User: The target is the ribonuclease P protein component from Eubacteriales: MRYRPLHHNNEFGRVYAKGKSYVDPALVLYVLKTRSKRTRVGLTATKKIGHAVQRNRARRVMKAAIDEHLDYNIGGYDLVFVARAQTPRLKSWQVSRAVARLFHKAGLPDKALAPDAPPPATRPPEGWAEGK

The starting binder is a nanobody: QVQLVESGGGLVQAGGSLRLSCAASGATFSDLDMTWFRQAPGKEREFVAAVLAIEVVTTYLPSVKGRFTISRDNAKNTVYLQMSSLKPEDTAVYYCGGKNILRSSRDRGDSYWGQGTQVTVSS

Predicted structure:
Amino acid sequence: MRYRPLHHNNEFGRVYAKGKSYVDPALVLYVLKTRSKRTRVGLTATKKIGHAVQRNRARRVMKAAIDEHLDYNIGGYDLVFVARAQTPRLKSWQVSRAVARLFHKAGLPDKALAPDAPPPATRPPEGWAEGK
Amino acid sequence: QVQLVESGGGLVQAGGSLRLSCAASGATFSDLDMTWFRQAPGKEREFVAAVLAIEVVTTYLPSVKGRFTISRDNAKNTVYLQMSSLKPEDTAVYYCGGKNILRSSRDRGDSYWGQGTQVTVSS
């Protein structure tokens, strides 16, 4: 059970242009409904976030939060998560709460709310598309 | 009401350059994600470039990356597409699009489009 990464700049561009945006102080979520049975996920952490260490931390805390909340089997979505300047300065639980708020705003299923859910059986994503 | 007006299109020889402009009026421009699309005759509309309102993220169609540069000037409520090393396959009508990032996700009235500007690249 795996989601597919967004691979190409035009896929990111379509999500930005046609998807719905949800803004939180910690990060921004773009959601595009698709006809696919698989959800695809992209991450964007530009040089304006900071140095490479800060960008890598932003990606790590976002990936952990996404893995906590996203059911990879929901299908029908292209999701892009955009780091903000504060993202690498936040603690993991702060980013996790921000992802939960964004999922609630977007009406996405949040697997962290499922009662007695078994541990995730899914493998980590093959790769995360870096922001373009 | 947000209005988007493109300008800067025209006829140019291959290898040449053009700068497209898209002036916005009527809303808080700094809240808009701005995009350029293009459509050649008989083809579907194609994403070209985007510049986001938050964190100034840019992204490009792979075939134009390195040749085209999108930028925005929030003081002038304008987005630009600097096109260089133009090729005949870049011939299309170029459209400017804007979308408010602070509105509810369910309100499609926050997407805006210009009329388009023709770019023709001759060999």

Where does it sit?

Advisor: The site spans a target helix carrying N9, G13, Y16 and A17, strands carrying S21, V23, Y30 and T44, and the loop around K47. All structures and binding outcomes here are computed predictions, not assay measurements. Nanobody numbering is sequential along the chain.

User: The first step pairs D33->E in CDR1 with V57->P in CDR2. D33 hydrogen-bonds to target Y30, and V57 rests against target Y16, T44 and T46. What happens?

Advisor: The pair is predicted to bind more weakly than the start, which remains the running best. No reliable pose emerges. The longer glutamate may misplace the hydrogen bond, but the two mutations cannot be separated.

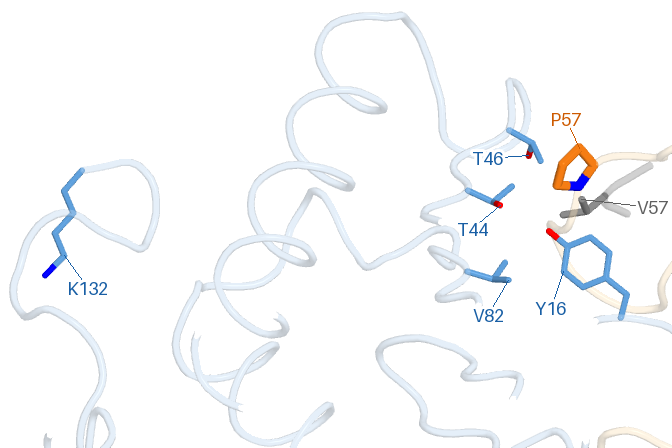
V57->P near target Y16, T44 and T46, with the old side chain gray, the new one orange and target residues blue. Here and below, any dashes link polar atoms that lie close in one sampled model; some don't hold up in repeat predictions, and the text doesn't count them.

User: What about L52->M with V56->I? In CDR2, L52 lies against target Y16 and Y30, and V56 against target K48.

Advisor: Again the prediction is weaker binding, with an uncertain placement. Both replacements stay hydrophobic, so shape may matter here.

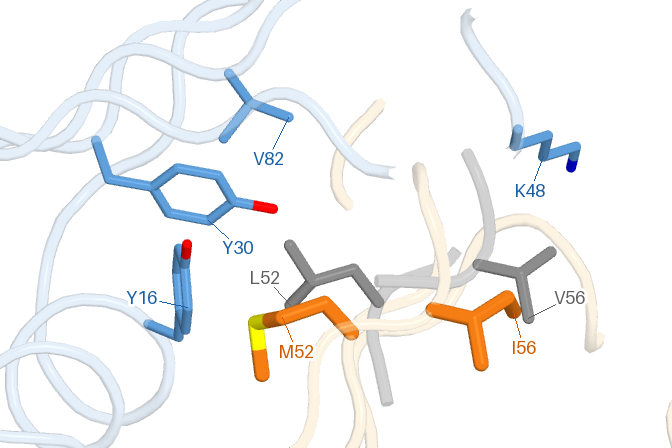
L52->M and V56->I near target Y16, Y30 and K48.

User: And D33->N with L52->I, changing two residues that touch target Y30?

Advisor: This variant is predicted to bind more weakly and has no dependable pose. Asparagine removes a charge and isoleucine branches closer to the backbone; either could disturb the fit around Y30.

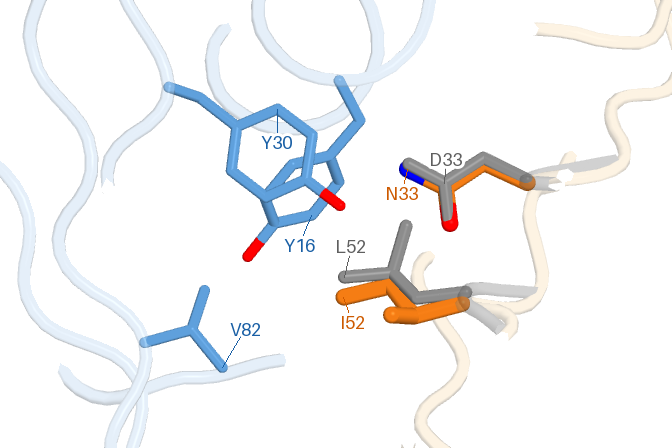
L52->I and D33->N, overlaid on the earlier pose, near target Y16 and Y30.

User: R106 in CDR3 has no lasting contact with the target. What does R106->L do?

Advisor: It is predicted to bind more tightly and becomes the running best. Leucine makes no stable contact either, but binder S104 gains hydrogen bonds to target S21, including its backbone. The loop may settle differently, and shedding a positive charge may suit this basic target.

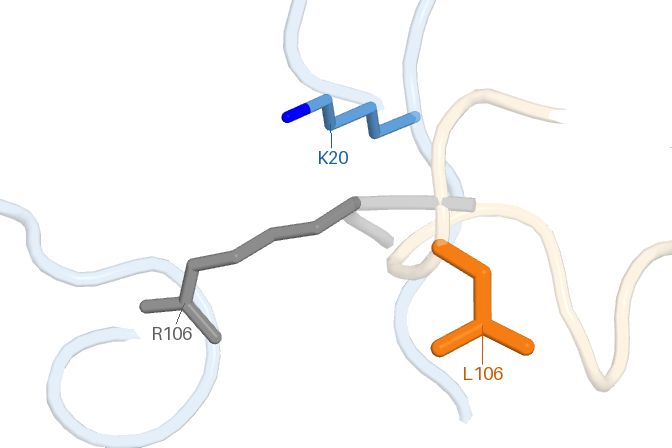
R106->L near target K20.

User: Binder S104 now bonds to target S21 and touches K20. How does S104->E fare?

Advisor: Predicted binding is about the same, so serine stays. Glutamate keeps no consistent contact, suggesting that serine's bonds are dispensable or their loss is offset.

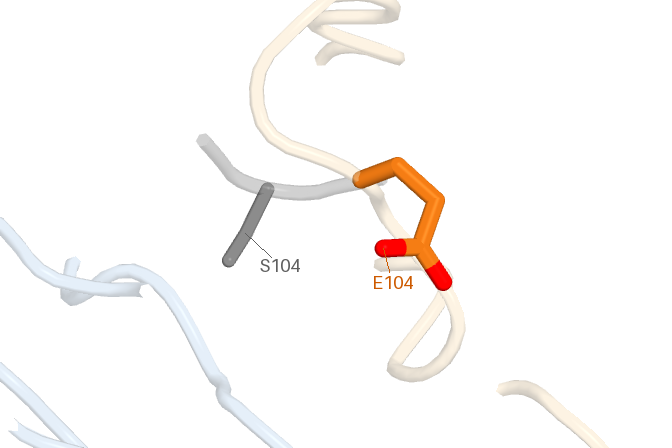
S104->E, with the old binder overlaid on the new pose and no target residue close enough to draw.

User: Suppose V57->P comes with G109->S in CDR3. V57 meets target Y16, T44 and T46, while G109 has no regular partner.

Advisor: Tighter binding is predicted, and both mutations join the running best. P57 only grazes target T44 and K47, and S109 still has no partner, but the pose shifts. Binder E55 gains a backbone-to-backbone hydrogen bond with target K47, V56 reaches target Y16, and framework F47 reaches target A17. Contacts with target N10, K18 and V23 are lost. Proline may fix CDR2 in a useful shape.

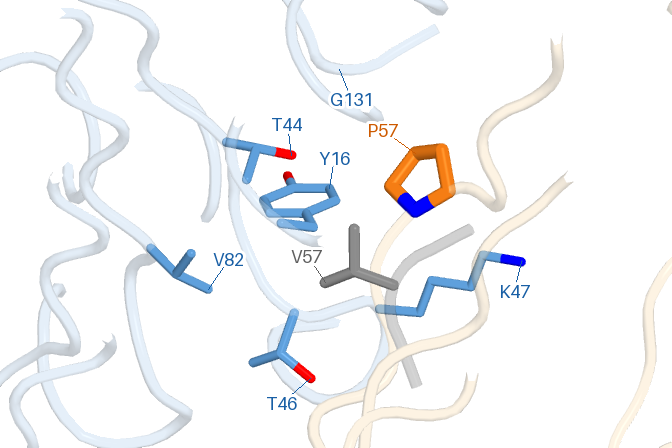
V57->P near target Y16, T44, T46 and K47.

User: Next come T59->N in CDR2 and L102->Q in CDR3. T59 nestles against target N9, F12, G13 and Y16, and L102 against target V23.

Advisor: These are predicted to bind much more weakly and are dropped. N59 bonds to the backbone of target K132 but leaves G13, and Q102 loses its hold on V23. The contacts gained by binder E55, V56 and F47 disappear. Asparagine may fit the helix poorly, though it is not tested alone.

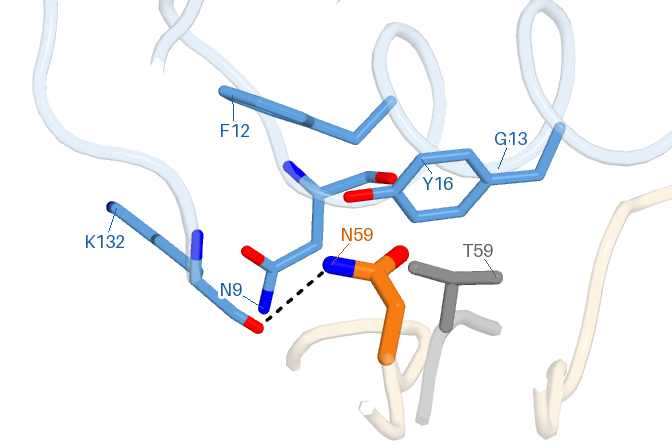
T59->N near target N9, F12, G13, Y16 and K132.

User: P57 only brushes target T44 and K47. What if P57->V reverses it?

Advisor: The reversal is predicted to bind more weakly, so proline stays. Valine recovers target Y16, T44 and T46, but binder E55 loses its backbone bonds to target T46 and K47. This isolates a benefit from proline, probably through loop shape.

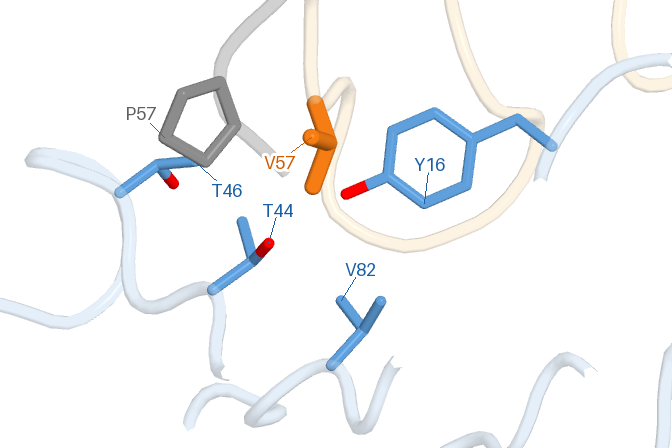
P57->V, with the old binder overlaid on the new pose, near target Y16, T44 and T46.

User: How about T58->S with T59->S? The backbone of T58 bonds to target N9, and T59 lies along the helix from N9 to Y16.

Advisor: Predicted binding hardly moves, and the threonines stay. S58 keeps the backbone bond. S59 gives up target F12 and Y16 but bonds to the backbone of N9 and G13, plausibly an even trade.

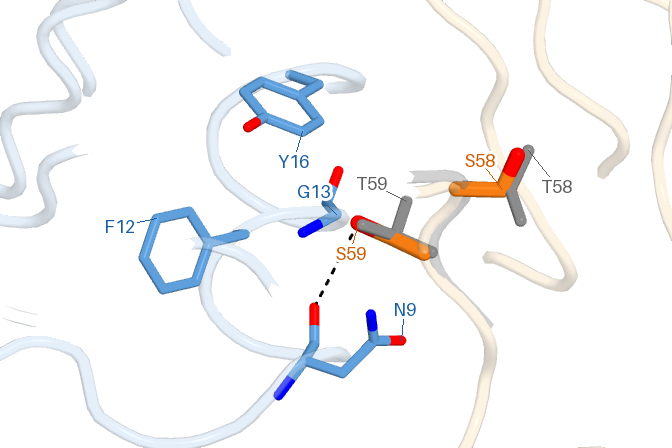
T58->S and T59->S near target N9, F12, G13 and Y16.

User: Now take L102->Q with R103->Y. L102 touches target V23, and R103 skims target K20, S21 and Y22.

Advisor: Together they are predicted to bind more tightly, giving a new running best. Q102 only grazes V23 and Y103 has no persistent contact, so contacts don't explain the gain. Removing a positive charge near K20 may help. The result also casts suspicion on T59->N in the earlier pairing.

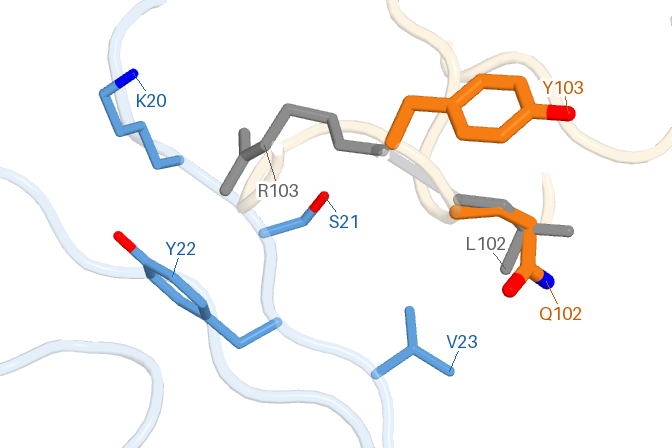
L102->Q and R103->Y near target K20, S21, Y22 and V23.

User: L52 sits against target Y16 and Y30. What does L52->V change?

Advisor: Little, in predicted binding, so leucine is retained. The shorter valine keeps Y16 and loses Y30, suggesting that this particular contact with Y30 adds little.

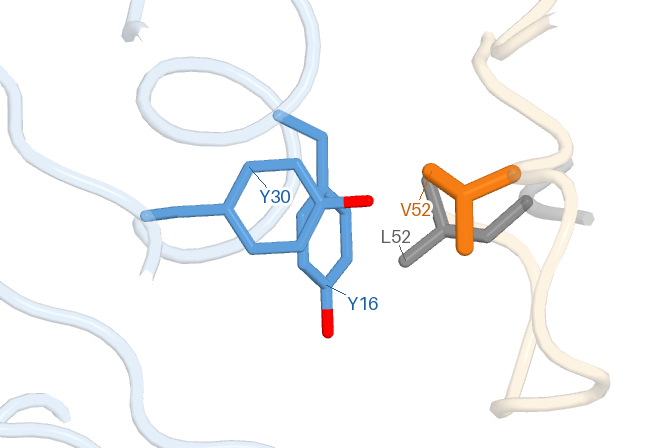
L52->V near target Y16 and Y30.

User: Binder E55 touches target K47 and bonds to it backbone to backbone. And E55->I?

Advisor: It is predicted to bind far more weakly, with no trustworthy pose. Isoleucine has the same backbone atoms, but its branching may distort the loop, and it lacks glutamate's attraction to the nearby lysines.

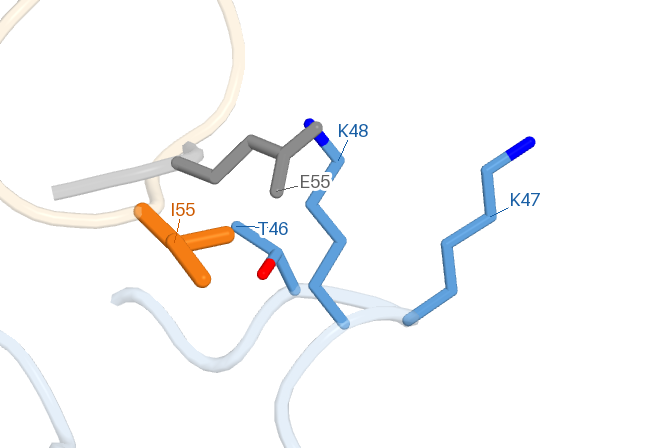
E55->I near target T46, K47 and K48.

User: What of T59->S with K99->G? T59 lies on the target helix, and K99 in CDR3 bonds to the backbone of target Y16, A17 and G19.

Advisor: Much weaker binding is predicted, and the pose is unresolved. Since S59 is tolerated alongside S58, K99->G is the likelier cause. Lysine's amino group suits the exposed carbonyls at a helix end, and glycine cannot replace it.

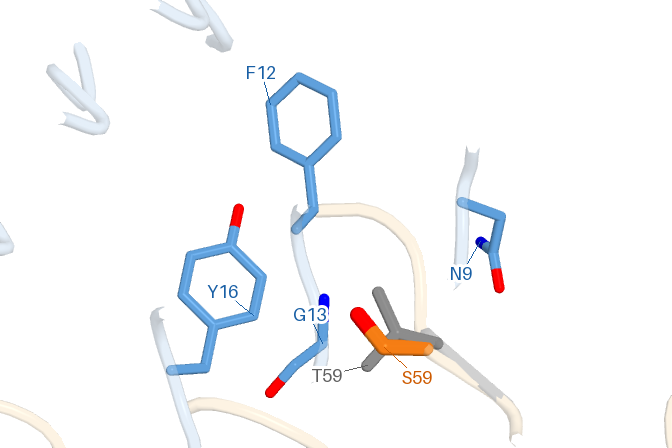
T59->S, overlaid on the earlier pose, near target N9, F12, G13 and Y16.

User: S105 in CDR3 leans on target Y22. How does S105->G do?

Advisor: The glycine variant is predicted to bind more tightly and becomes the running best. G105 forms a backbone-to-backbone hydrogen bond with target S21. Its flexibility probably lets the loop line up with the strand.

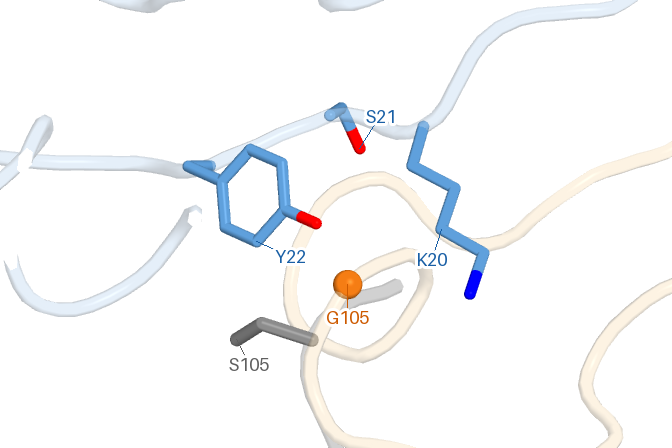
S105->G near target K20, S21 and Y22.

User: I54 in CDR2 fits against target V28, T46 and V82. What about I54->F?

Advisor: This is predicted to bind much more weakly, with no convincing placement. The ring may be too bulky for that largely hydrophobic patch.

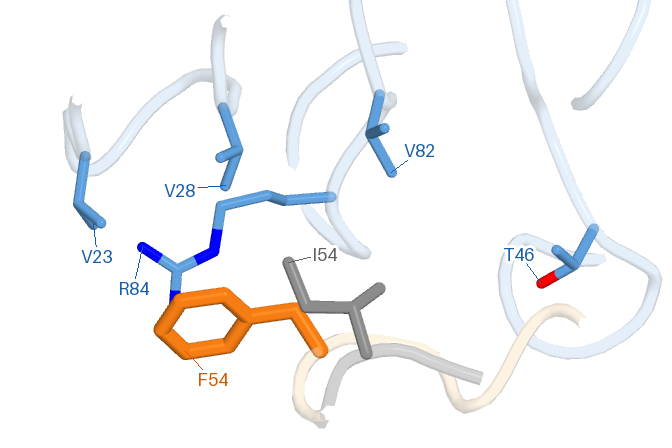
I54->F near target V28, T46 and V82.

User: And D33->Y with E55->D? D33 bonds to target Y30, and E55 to the backbone of target K47.

Advisor: The pair is predicted to bind far more weakly and finds no reliable pose. Tyrosine could crowd Y30, while aspartate keeps the charge but shortens its reach. Either could be responsible.

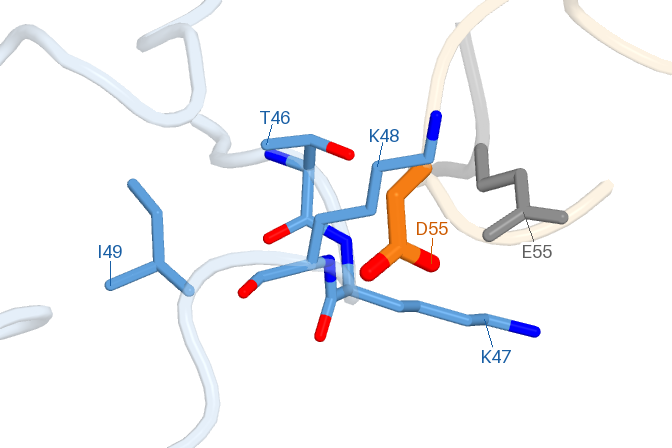
E55->D, overlaid on the earlier pose, near target T46, K47 and K48.

User: What does I54->T do where isoleucine meets target V28, T46 and V82?

Advisor: Binding is predicted to be much weaker, and the placement is unclear. Threonine is smaller and polar. Taken with phenylalanine, this suggests the patch needs both the right size and a hydrophobic surface.

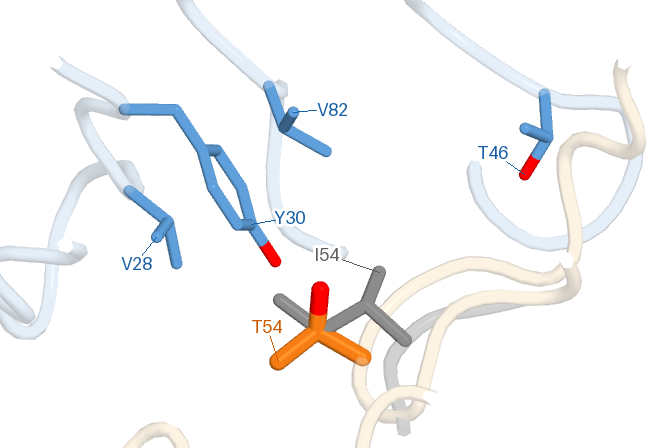
I54->T near target V28, T46 and V82.

User: Binder V56 now rests on target Y16 and T44. How does V56->I fare alone?

Advisor: It is predicted to bind much more weakly, so valine stays. I56 touches target K48 instead, binder I54 loses target T46 and V82, and binder F47 loses target A17. The extra carbon apparently pushes CDR2 out of its seat.

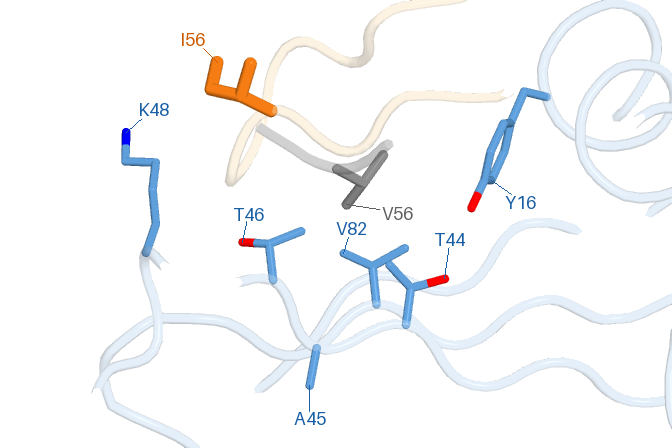
V56->I near target Y16, T44, T46 and K48.

User: Which design comes out best overall?

Advisor: The one carrying V57->P, L102->Q, R103->Y, S105->G, R106->L and G109->S. It is predicted to bind far more tightly than the start, with a confidently modelled interface.

Its sequence is: QVQLVESGGGLVQAGGSLRLSCAASGATFSDLDMTWFRQAPGKEREFVAAVLAIEVPTTYLPSVKGRFTISRDNAKNTVYLQMSSLKPEDTAVYYCGGKNIQYSGLDRSDSYWGQGTQVTVSS

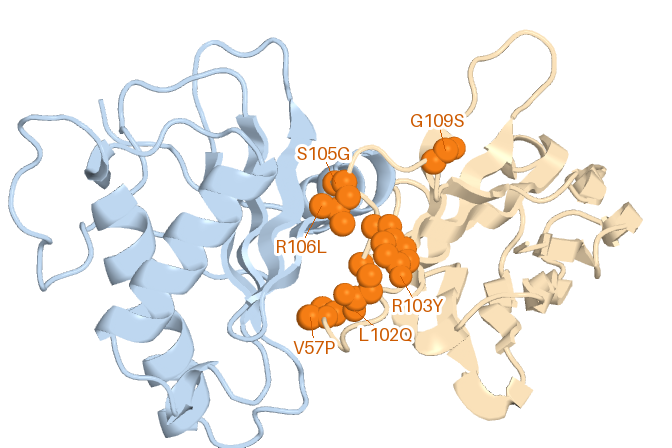
The final complex, with the target pale blue, the binder pale orange and side chains that differ from the start as orange spheres.

User: So what does this target want from a binder?

Advisor: The predictions favor a closely fitted CDR2: a medium hydrophobic side chain at 54 against target V28 and V82, valine at 56 against target Y16 and T44, glutamate at 55 beside target K47, and proline at 57. Leucine or valine serves at 52, and threonine or serine at 59 on the helix.

They also favor keeping binder D33 at target Y30 and K99 at the helix end, though both change only in paired mutations. In CDR3, they favor glycine at 105 for backbone pairing with target S21, and uncharged residues at 106 and possibly 103.

The changes to avoid are a bulky or polar residue at 54, a larger one at 56, and a hydrophobic replacement at 55.